The surface that this nanobody covered on the protease inhibitor Inh, from Methylobacteriaceae, was part strand and part loop. The strands offered mostly hydrophobic side chains, along with an arginine and a tyrosine, while the neighbouring loops mixed nonpolar residues with polar and acidic ones.

Target sequence: MRIAEILTAAGLCLSLAASDAVAQGGLAGLQGAWLSGSEDCAEIFATGGKGPSFKKPVDIFAPAFIVAGNRLRTPQASCRIKAVKPDGDRQRLALDCANAVAGSQVGVLLSVQSDGSLRRYFNAHDTTGTQYKQCSR

Starting nanobody sequence: QVQLVESGGGLVQAGGSLRLSCAASRSISTKVTRGWYRQAPGKQRELVADITSGGSTNYADSVKGRFTIARDNAKNTAYLQMNSLKPEDTAVYYCNAERDLIINNTLWGQGTQVTVSS

A model of the two together, with the target as the first chain:
């Protein structure tokens, strides 16, 4: 009497590990300082420091964010990027933000454009989005 | 850190008028939406009026025709003109400034009491 237990368990473990690796690797195109609209990068971001930072005093309404490693910073919040999940030609970021009133996870929907810009979408039904230029890496 | 400061609240007779002001302590983006909300004791905070950066206005049904929102970007100030006041308008009134960004960046005032007596 032979048991056919052998075949199925190993495949499932490998699939899970591969999914986690892809999520970590999905941040490469998102790195840098990002600014929307006709605003000037030099008005919003500091220069000459150890990587991107906001110029002081910080404009809390600046349409800007910084991705450095697994962190996303806005003028008012510092968030850890917990996951990056594909959603068609878009990327869905799960953020864990400090200073969030509810302490809840924040979702962001982005698409890396062929010219190196980003487009942020309000939700899955938004077909237009908001374009962000890269002020620095 | 920039702050919003409400003024112009107080006690008024029914049928009277008040003008609320909401001044930013320093210059803020003109691309924000400026709003007024109110909260009566034991009730949820509700939108009263807002005005977009383009000047479009929105009013709660309960205040249409009686209240007027305006903004003066040069003074970093939003106003709520309240006419024909009713006892049910009694609440703490809060102003805000908000911009729809990756993290919704909202700035709130401390609130000002409006009391409308019969």
């Amino acid at each position: 009497m032979r048991i056919a237990e052998i075949l199925t368990a190993a495949g499932l473990c490998l699939s899970l590990a591969a999914s986690d690796a892809v999520a970590q690797g999905g941040l490469a195109g998102l790195q840098g300082a990002w600014l929307s609209g006709s605003e000037d990068c030099a008005e919003i971001f500091a220069t000459g420091g150890k990587g991107p930072s906001f110029k002081k005093p910080v404009d809390i309404f600046a349409p800007a964010f910084i991705v450095a490693g697994n962190r996303l910073r806005t003028p008012q919040a510092s968030c850890r990027i917990k996951a990056v999940k594909p959603d068609g030609d878009r990327q869905r970021l799960a953020l864990d933000c400090a200073n969030a009133v509810a302490g809840s996870q924040v979702g962001v929907l982005l698409s890396v454009q062929s010219d190196g810009s980003l487009r942020r979408y309000f939700n899955a039904h938004d077909t237009t989005g908001t374009q962000y230029k890269q002020c620095s890496r | 850190q920039v702050q919003l400061v409400e003024s112009g609240g107080g006690l008024v007779q029914a049928g009277g008028s008040l003008r609320l002001s909401c001044a930013a302590s320093r210059s803020i983006s003109t691309k924000v939406t400026r709003g007024w909300y109110r909260q009566a004791p034991g009730k949820q905070r509700e939108l009263v009026a807002d005005i977009t950066s383009g000047g479009s206005t929105n009013y709660a049904d309960s205040v249409k025709g009686r209240f007027t929102i305006a903004r003066d970007n040069a003074k970093n100030t939003a106003y709520l003109q309240m006419n024909s006041l009713k006892p049910e308008d009694t609440a703490v009134y809060y102003c805000n400034a908000e911009r729809d960004l990756i993290i919704n960046n909202t700035l709130w005032g401390q609130g000002t009491q409006v009391t409308v007596s019969s």

All structures and binding outcomes here were predicted in silico, and none was measured. Residues were numbered sequentially along each chain, without an antibody numbering scheme. Each variant was made from, and compared with, the best design up to that point, called the parent sequence.

In the starting model, binder residues I28 and V32 in CDR1 and A97, R99, L101, N105 and L107 in CDR3 gathered around target F61. Binder I102 lay against target F65, V108 and R120, and binder I103 against target T74, A77 and V106.

The first variant combined V to F at position 32 with L to R at position 107. Both original residues rested on target F61, and the leucine also touched target I60. Predicted affinity decreased sharply, and the variant could not be placed reliably on the target. The larger ring may have crowded F61, or the charged arginine may have suited the nonpolar site poorly, but their effects could not be separated.

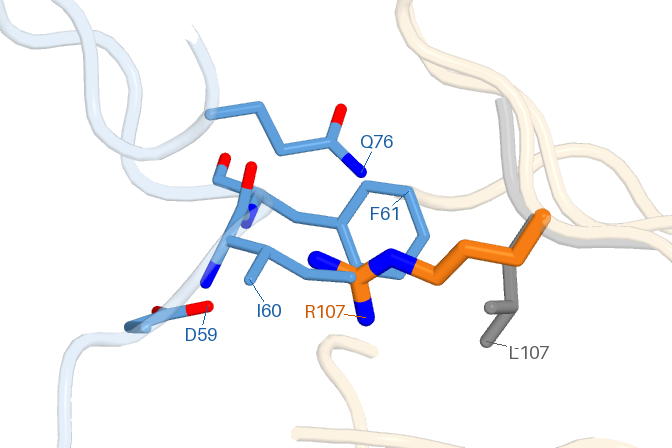
L to R at position 107, with the variant laid onto the parent's pose, showing the old side chain in gray, the new one in orange and target D59, I60, F61 and Q76 in blue. Only one of the repeated predictions is pictured each time, with dashes for its possible hydrogen bonds; the description keeps to bonds found in a majority of the models.

Next came L to G at position 101, where the CDR3 leucine lay against target F61 and P63. This variant was predicted to bind far more tightly and became the parent sequence. The glycine only grazed target R120 and Y132, but binder K31 gained a salt bridge to target E39, and the backbone of binder I102 gained a hydrogen bond to target Y132. Glycine takes little room and allows backbone angles that other residues resist, so it probably let the loop settle into a better fit.

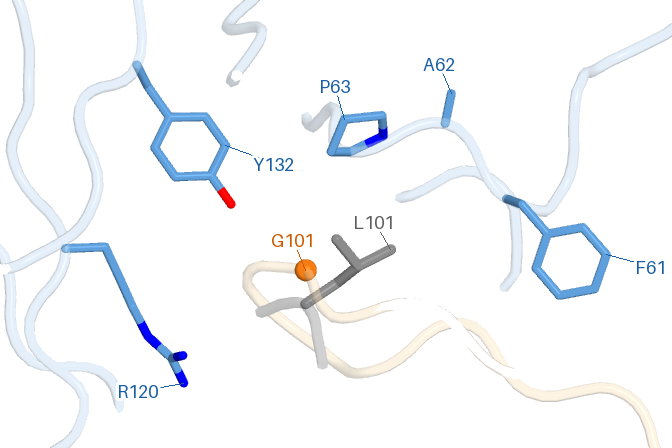
L to G at position 101, with target F61, A62, P63, R120 and Y132.

In CDR1, S to V at position 29 replaced a serine that touched target F61 in the new parent. Predicted binding was much weaker. The valine made no lasting contact with the target, and the salt bridge from binder K31 to target E39 disappeared, although the backbone of binder G101 gained a hydrogen bond to target R120. The branched side chain may have shifted CDR1, pulling the nearby lysine away from its partner.

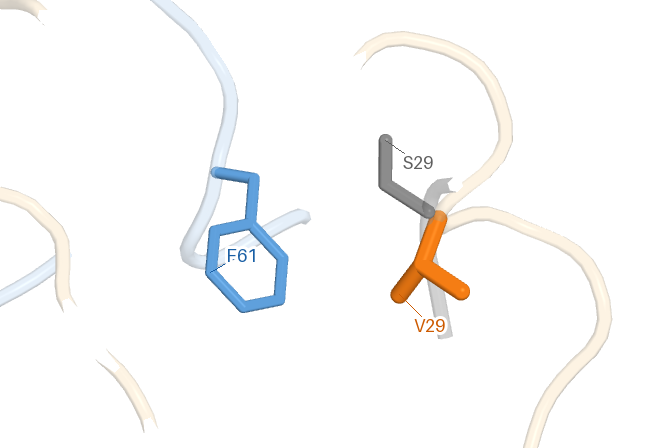
S to V at position 29, with target F61.

The mutation A to P at position 97 altered the base of CDR3, where the alanine sat against target F61. The variant underperformed badly in silico and had no dependable binding pose. Proline restricts the backbone and lacks an amide hydrogen, so it probably disturbed the strand leading into the loop.

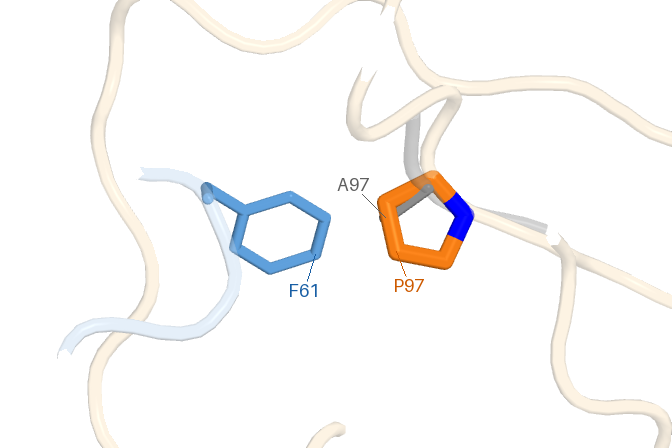
A to P at position 97, laid onto the parent's pose beside target F61.

Another variant carried R to H at position 99. In the parent, this arginine formed a salt bridge with target E39, hydrogen bonded to the backbone of target F61, and lay along F61 and P63. Predicted affinity decreased steeply, and the modelled placement became uncertain. Histidine is shorter and usually neutral, which probably left it unable to span the same partners.

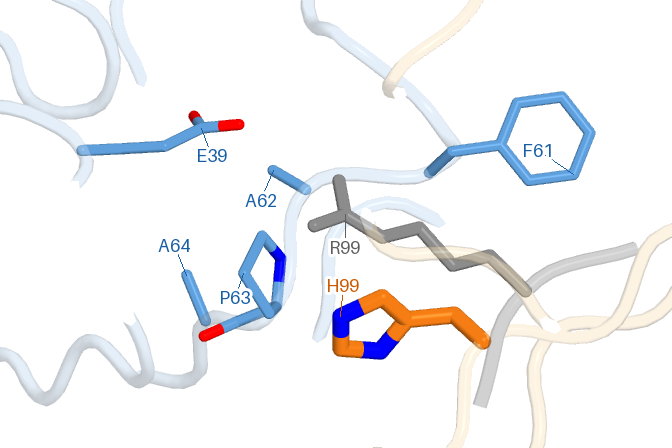
R to H at position 99, with target E39, F61, A62, P63 and A64.

Further along CDR3, T to K at position 106 changed a residue that only brushed target Q76. The variant was predicted to bind far more weakly, with no trustworthy pose. So slight an original contact did not explain so large a loss.

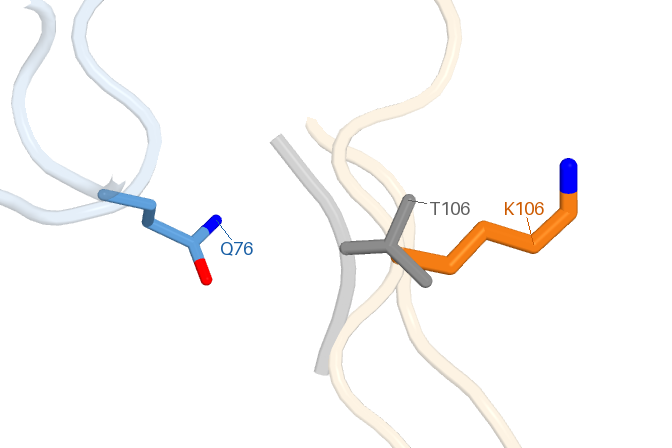
T to K at position 106, laid onto the parent's pose near target Q76.

The mutation R to W at position 99 put a large aromatic ring in place of the arginine that linked target E39, F61 and P63. Predicted binding was weaker, so the parent was kept. The tryptophan hydrogen bonded to the backbone of target I60 and lay against I60, F61 and Q76, while binder I102 and I103 gained contacts with target R120 and V106, respectively. However, neither position 99 nor binder K31 now paired with target E39, and binder A97 and L107 lost their hold on F61. The new packing apparently did not repay those losses.

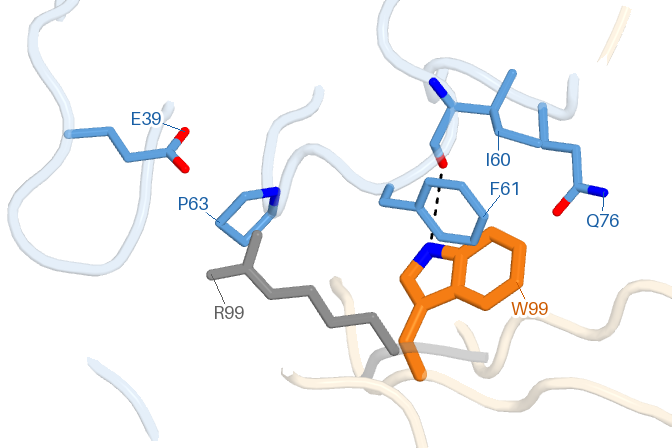
R to W at position 99, with target E39, I60, F61, P63 and Q76.

Then came N to K at position 104, a CDR3 site where the asparagine had no consistent contact with the target. Predicted affinity increased, and the lysine joined G101 in the parent sequence. It made only glancing contact with target Q76, but binder I102 gained packing against target R120. Since the lysine formed no salt bridge with the target, the benefit was probably indirect, perhaps a small adjustment of the loop.

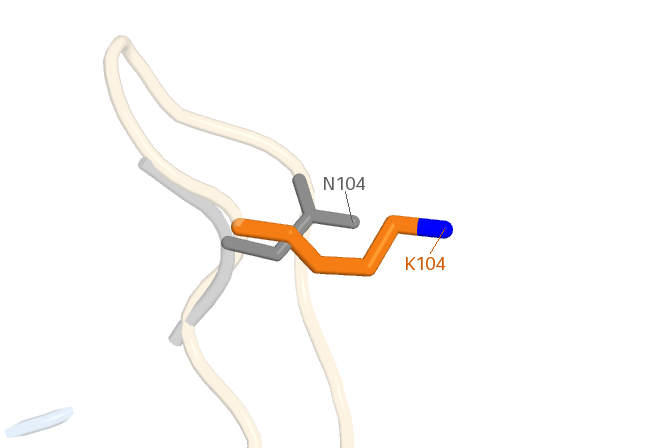
N to K at position 104, with no target residue close enough to be drawn.

The next variant paired A to S at position 97 with N to L at position 105. The alanine touched target F61, while the asparagine touched target F61 and Q76 and hydrogen bonded to the backbone of target A62. The pair outperformed the parent in silico, and both mutations were carried forward. The serine still met F61, and the leucine kept the contacts with F61 and Q76 without the hydrogen bond. Binder I103 also gained packing against target L95 and V106. Leucine may have been a better neighbour for the phenyl ring, but neither mutation was tested alone.

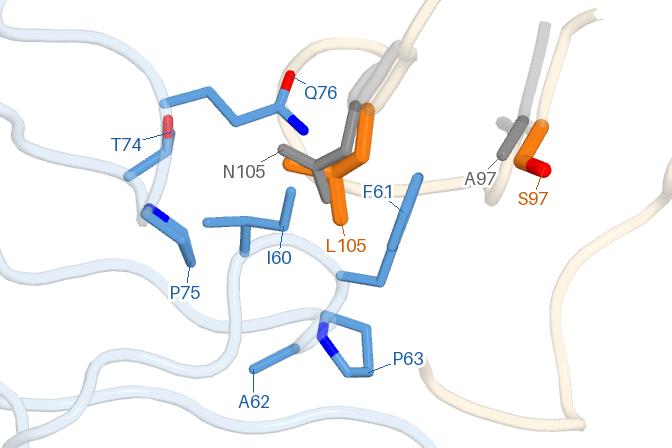
N to L at position 105 and A to S at position 97, with target residues including I60, F61, A62 and Q76.

The mutation R to K at position 99 kept the positive charge of the residue that engaged target E39, F61 and P63. Predicted binding was far weaker. The lysine preserved the packing and backbone hydrogen bond with F61 but lost E39 and P63. Binder I103 traded target L95 for T74, and binder L107 gained contact with target I60. Charge alone seemed insufficient, probably because arginine's longer reach and broad guanidinium group let it serve several partners at once.

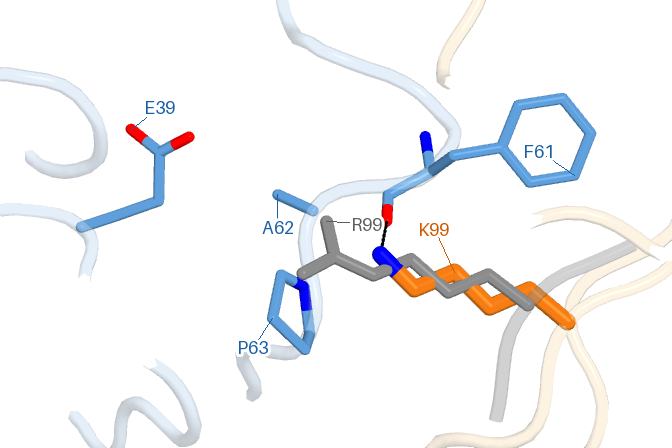
R to K at position 99, with target E39, F61, A62 and P63.

With T to I at position 106, the change fell on a threonine whose backbone by then hydrogen bonded to target Q76. Predicted affinity was essentially unchanged, and the threonine stayed. Isoleucine kept the same bond, which needed no particular side chain. Both residues branch close to the backbone, which may explain why isoleucine was tolerated where lysine, in an earlier parent, was not.

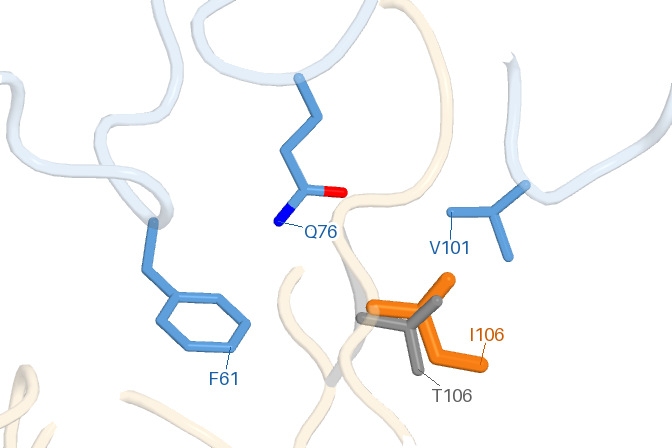
T to I at position 106, with target F61, Q76 and V101.

The mutation R to Y at position 99 offered a phenol ring in place of the arginine that contacted target E39, F61 and P63. This variant underperformed by a wide margin in silico and yielded no reliable pose. Tyrosine can donate a hydrogen bond, but it probably could not replace the arginine's combination of charge and flexible reach.

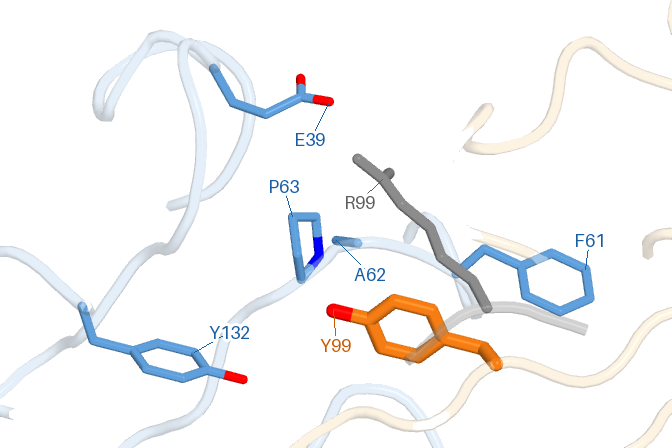
R to Y at position 99, with target E39, F61, A62, P63 and Y132.

One residue along, D to H at position 100 removed a negative charge from a site that only skimmed target P63. Predicted binding was about the same, and the parent was retained. The histidine touched P63 just as lightly, while binder I103 exchanged target L95 for T74. The aspartate's charge appeared to matter little here.

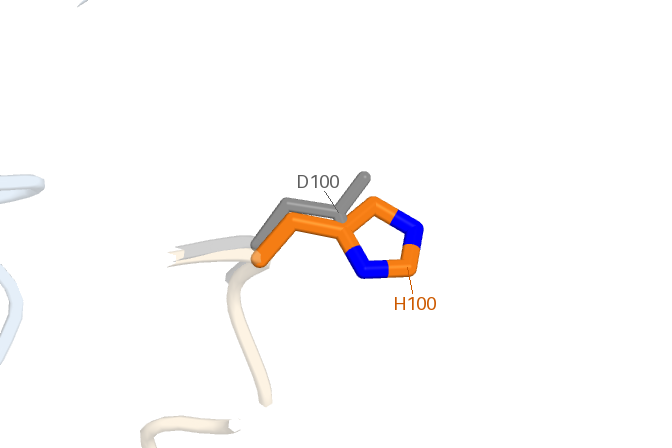
D to H at position 100, with no target residue near enough to be drawn.

Another variant combined S to L at position 97 with I to M at position 102. The serine rested on target F61. The isoleucine nestled among target F65, V108, L110 and R120, with its backbone hydrogen bonded to target R120 and Y132. Predicted affinity decreased greatly, and no convincing pose emerged. Leucine may have been too large beside F61, or flexible methionine may have filled the hydrophobic patch less well, and the paired test left the cause open.

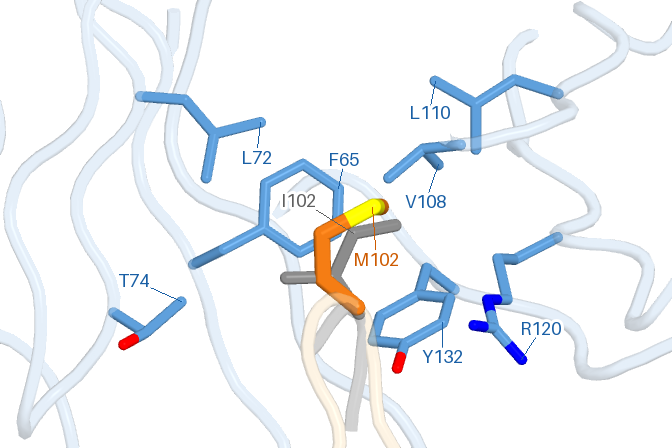
I to M at position 102, with target F65, L72, T74, V108, L110, R120 and Y132.

The mutation D to S at position 100 placed a small, neutral side chain where the aspartate lightly touched target P63. The variant performed on a par with the parent in silico and was not adopted. The serine kept the same faint contact, again suggesting that this side chain contributed little to the interface.

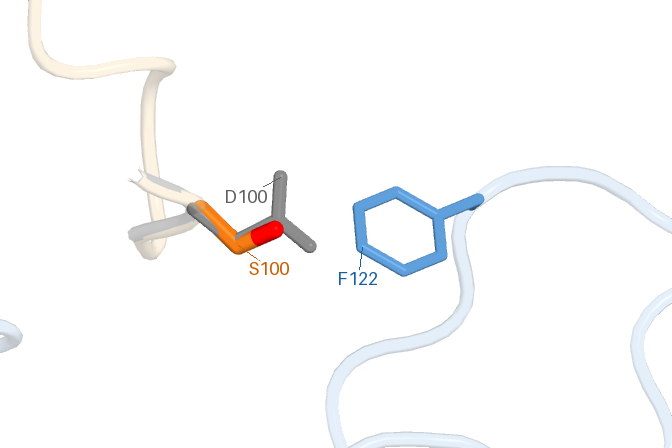
D to S at position 100, with target F122.

The mutation S to V at position 97 swapped the serine beside target F61 for a compact nonpolar residue. Predicted affinity held roughly steady, so the serine remained. The valine also lay against F61, which suggested that the serine's hydroxyl group was not needed.

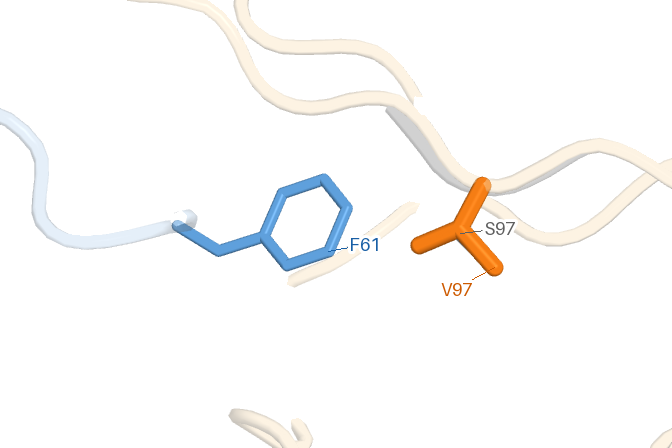
S to V at position 97, with target F61.

The best design overall carried A to S at position 97, L to G at position 101, N to K at position 104 and N to L at position 105, all in CDR3. It was predicted to bind far more tightly than the starting nanobody, and its interface was modelled with confidence.

Final nanobody sequence: QVQLVESGGGLVQAGGSLRLSCAASRSISTKVTRGWYRQAPGKQRELVADITSGGSTNYADSVKGRFTIARDNAKNTAYLQMNSLKPEDTAVYYCNSERDGIIKLTLWGQGTQVTVSS

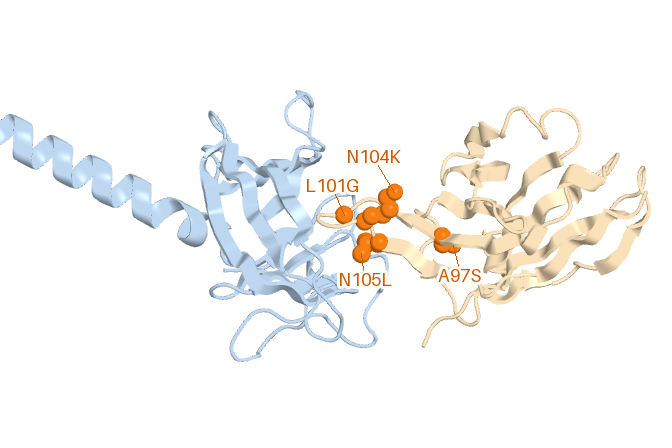
The whole final complex, with the target in pale blue, the binder in pale orange and the side chains that differ from the start as orange spheres.

Taken together, the predictions favored a binder that surrounded target F61 with mostly aliphatic side chains, supplied by I28, V32, L105 and L107, with a compact residue such as serine or valine at position 97. They favored arginine at position 99 over every replacement tried, and both it and binder K31 paired with target E39. On the target's strands, binder I102 covered F65, V108 and L110 while its backbone bonded to R120 and Y132, and binder I103 covered L95 and V106. Glycine at position 101 and lysine at position 104 were preferred despite little direct contact, probably because they helped their neighbours fit.

Binder position 100 accepted histidine or serine, and position 106 accepted isoleucine, with no predicted gain. The predictions argued against replacing binder R99, even with lysine, and against proline at position 97, valine at position 29 and lysine at position 106. They also disfavored phenylalanine at position 32 with arginine at position 107, and leucine at position 97 with methionine at position 102, although these were tested only as pairs.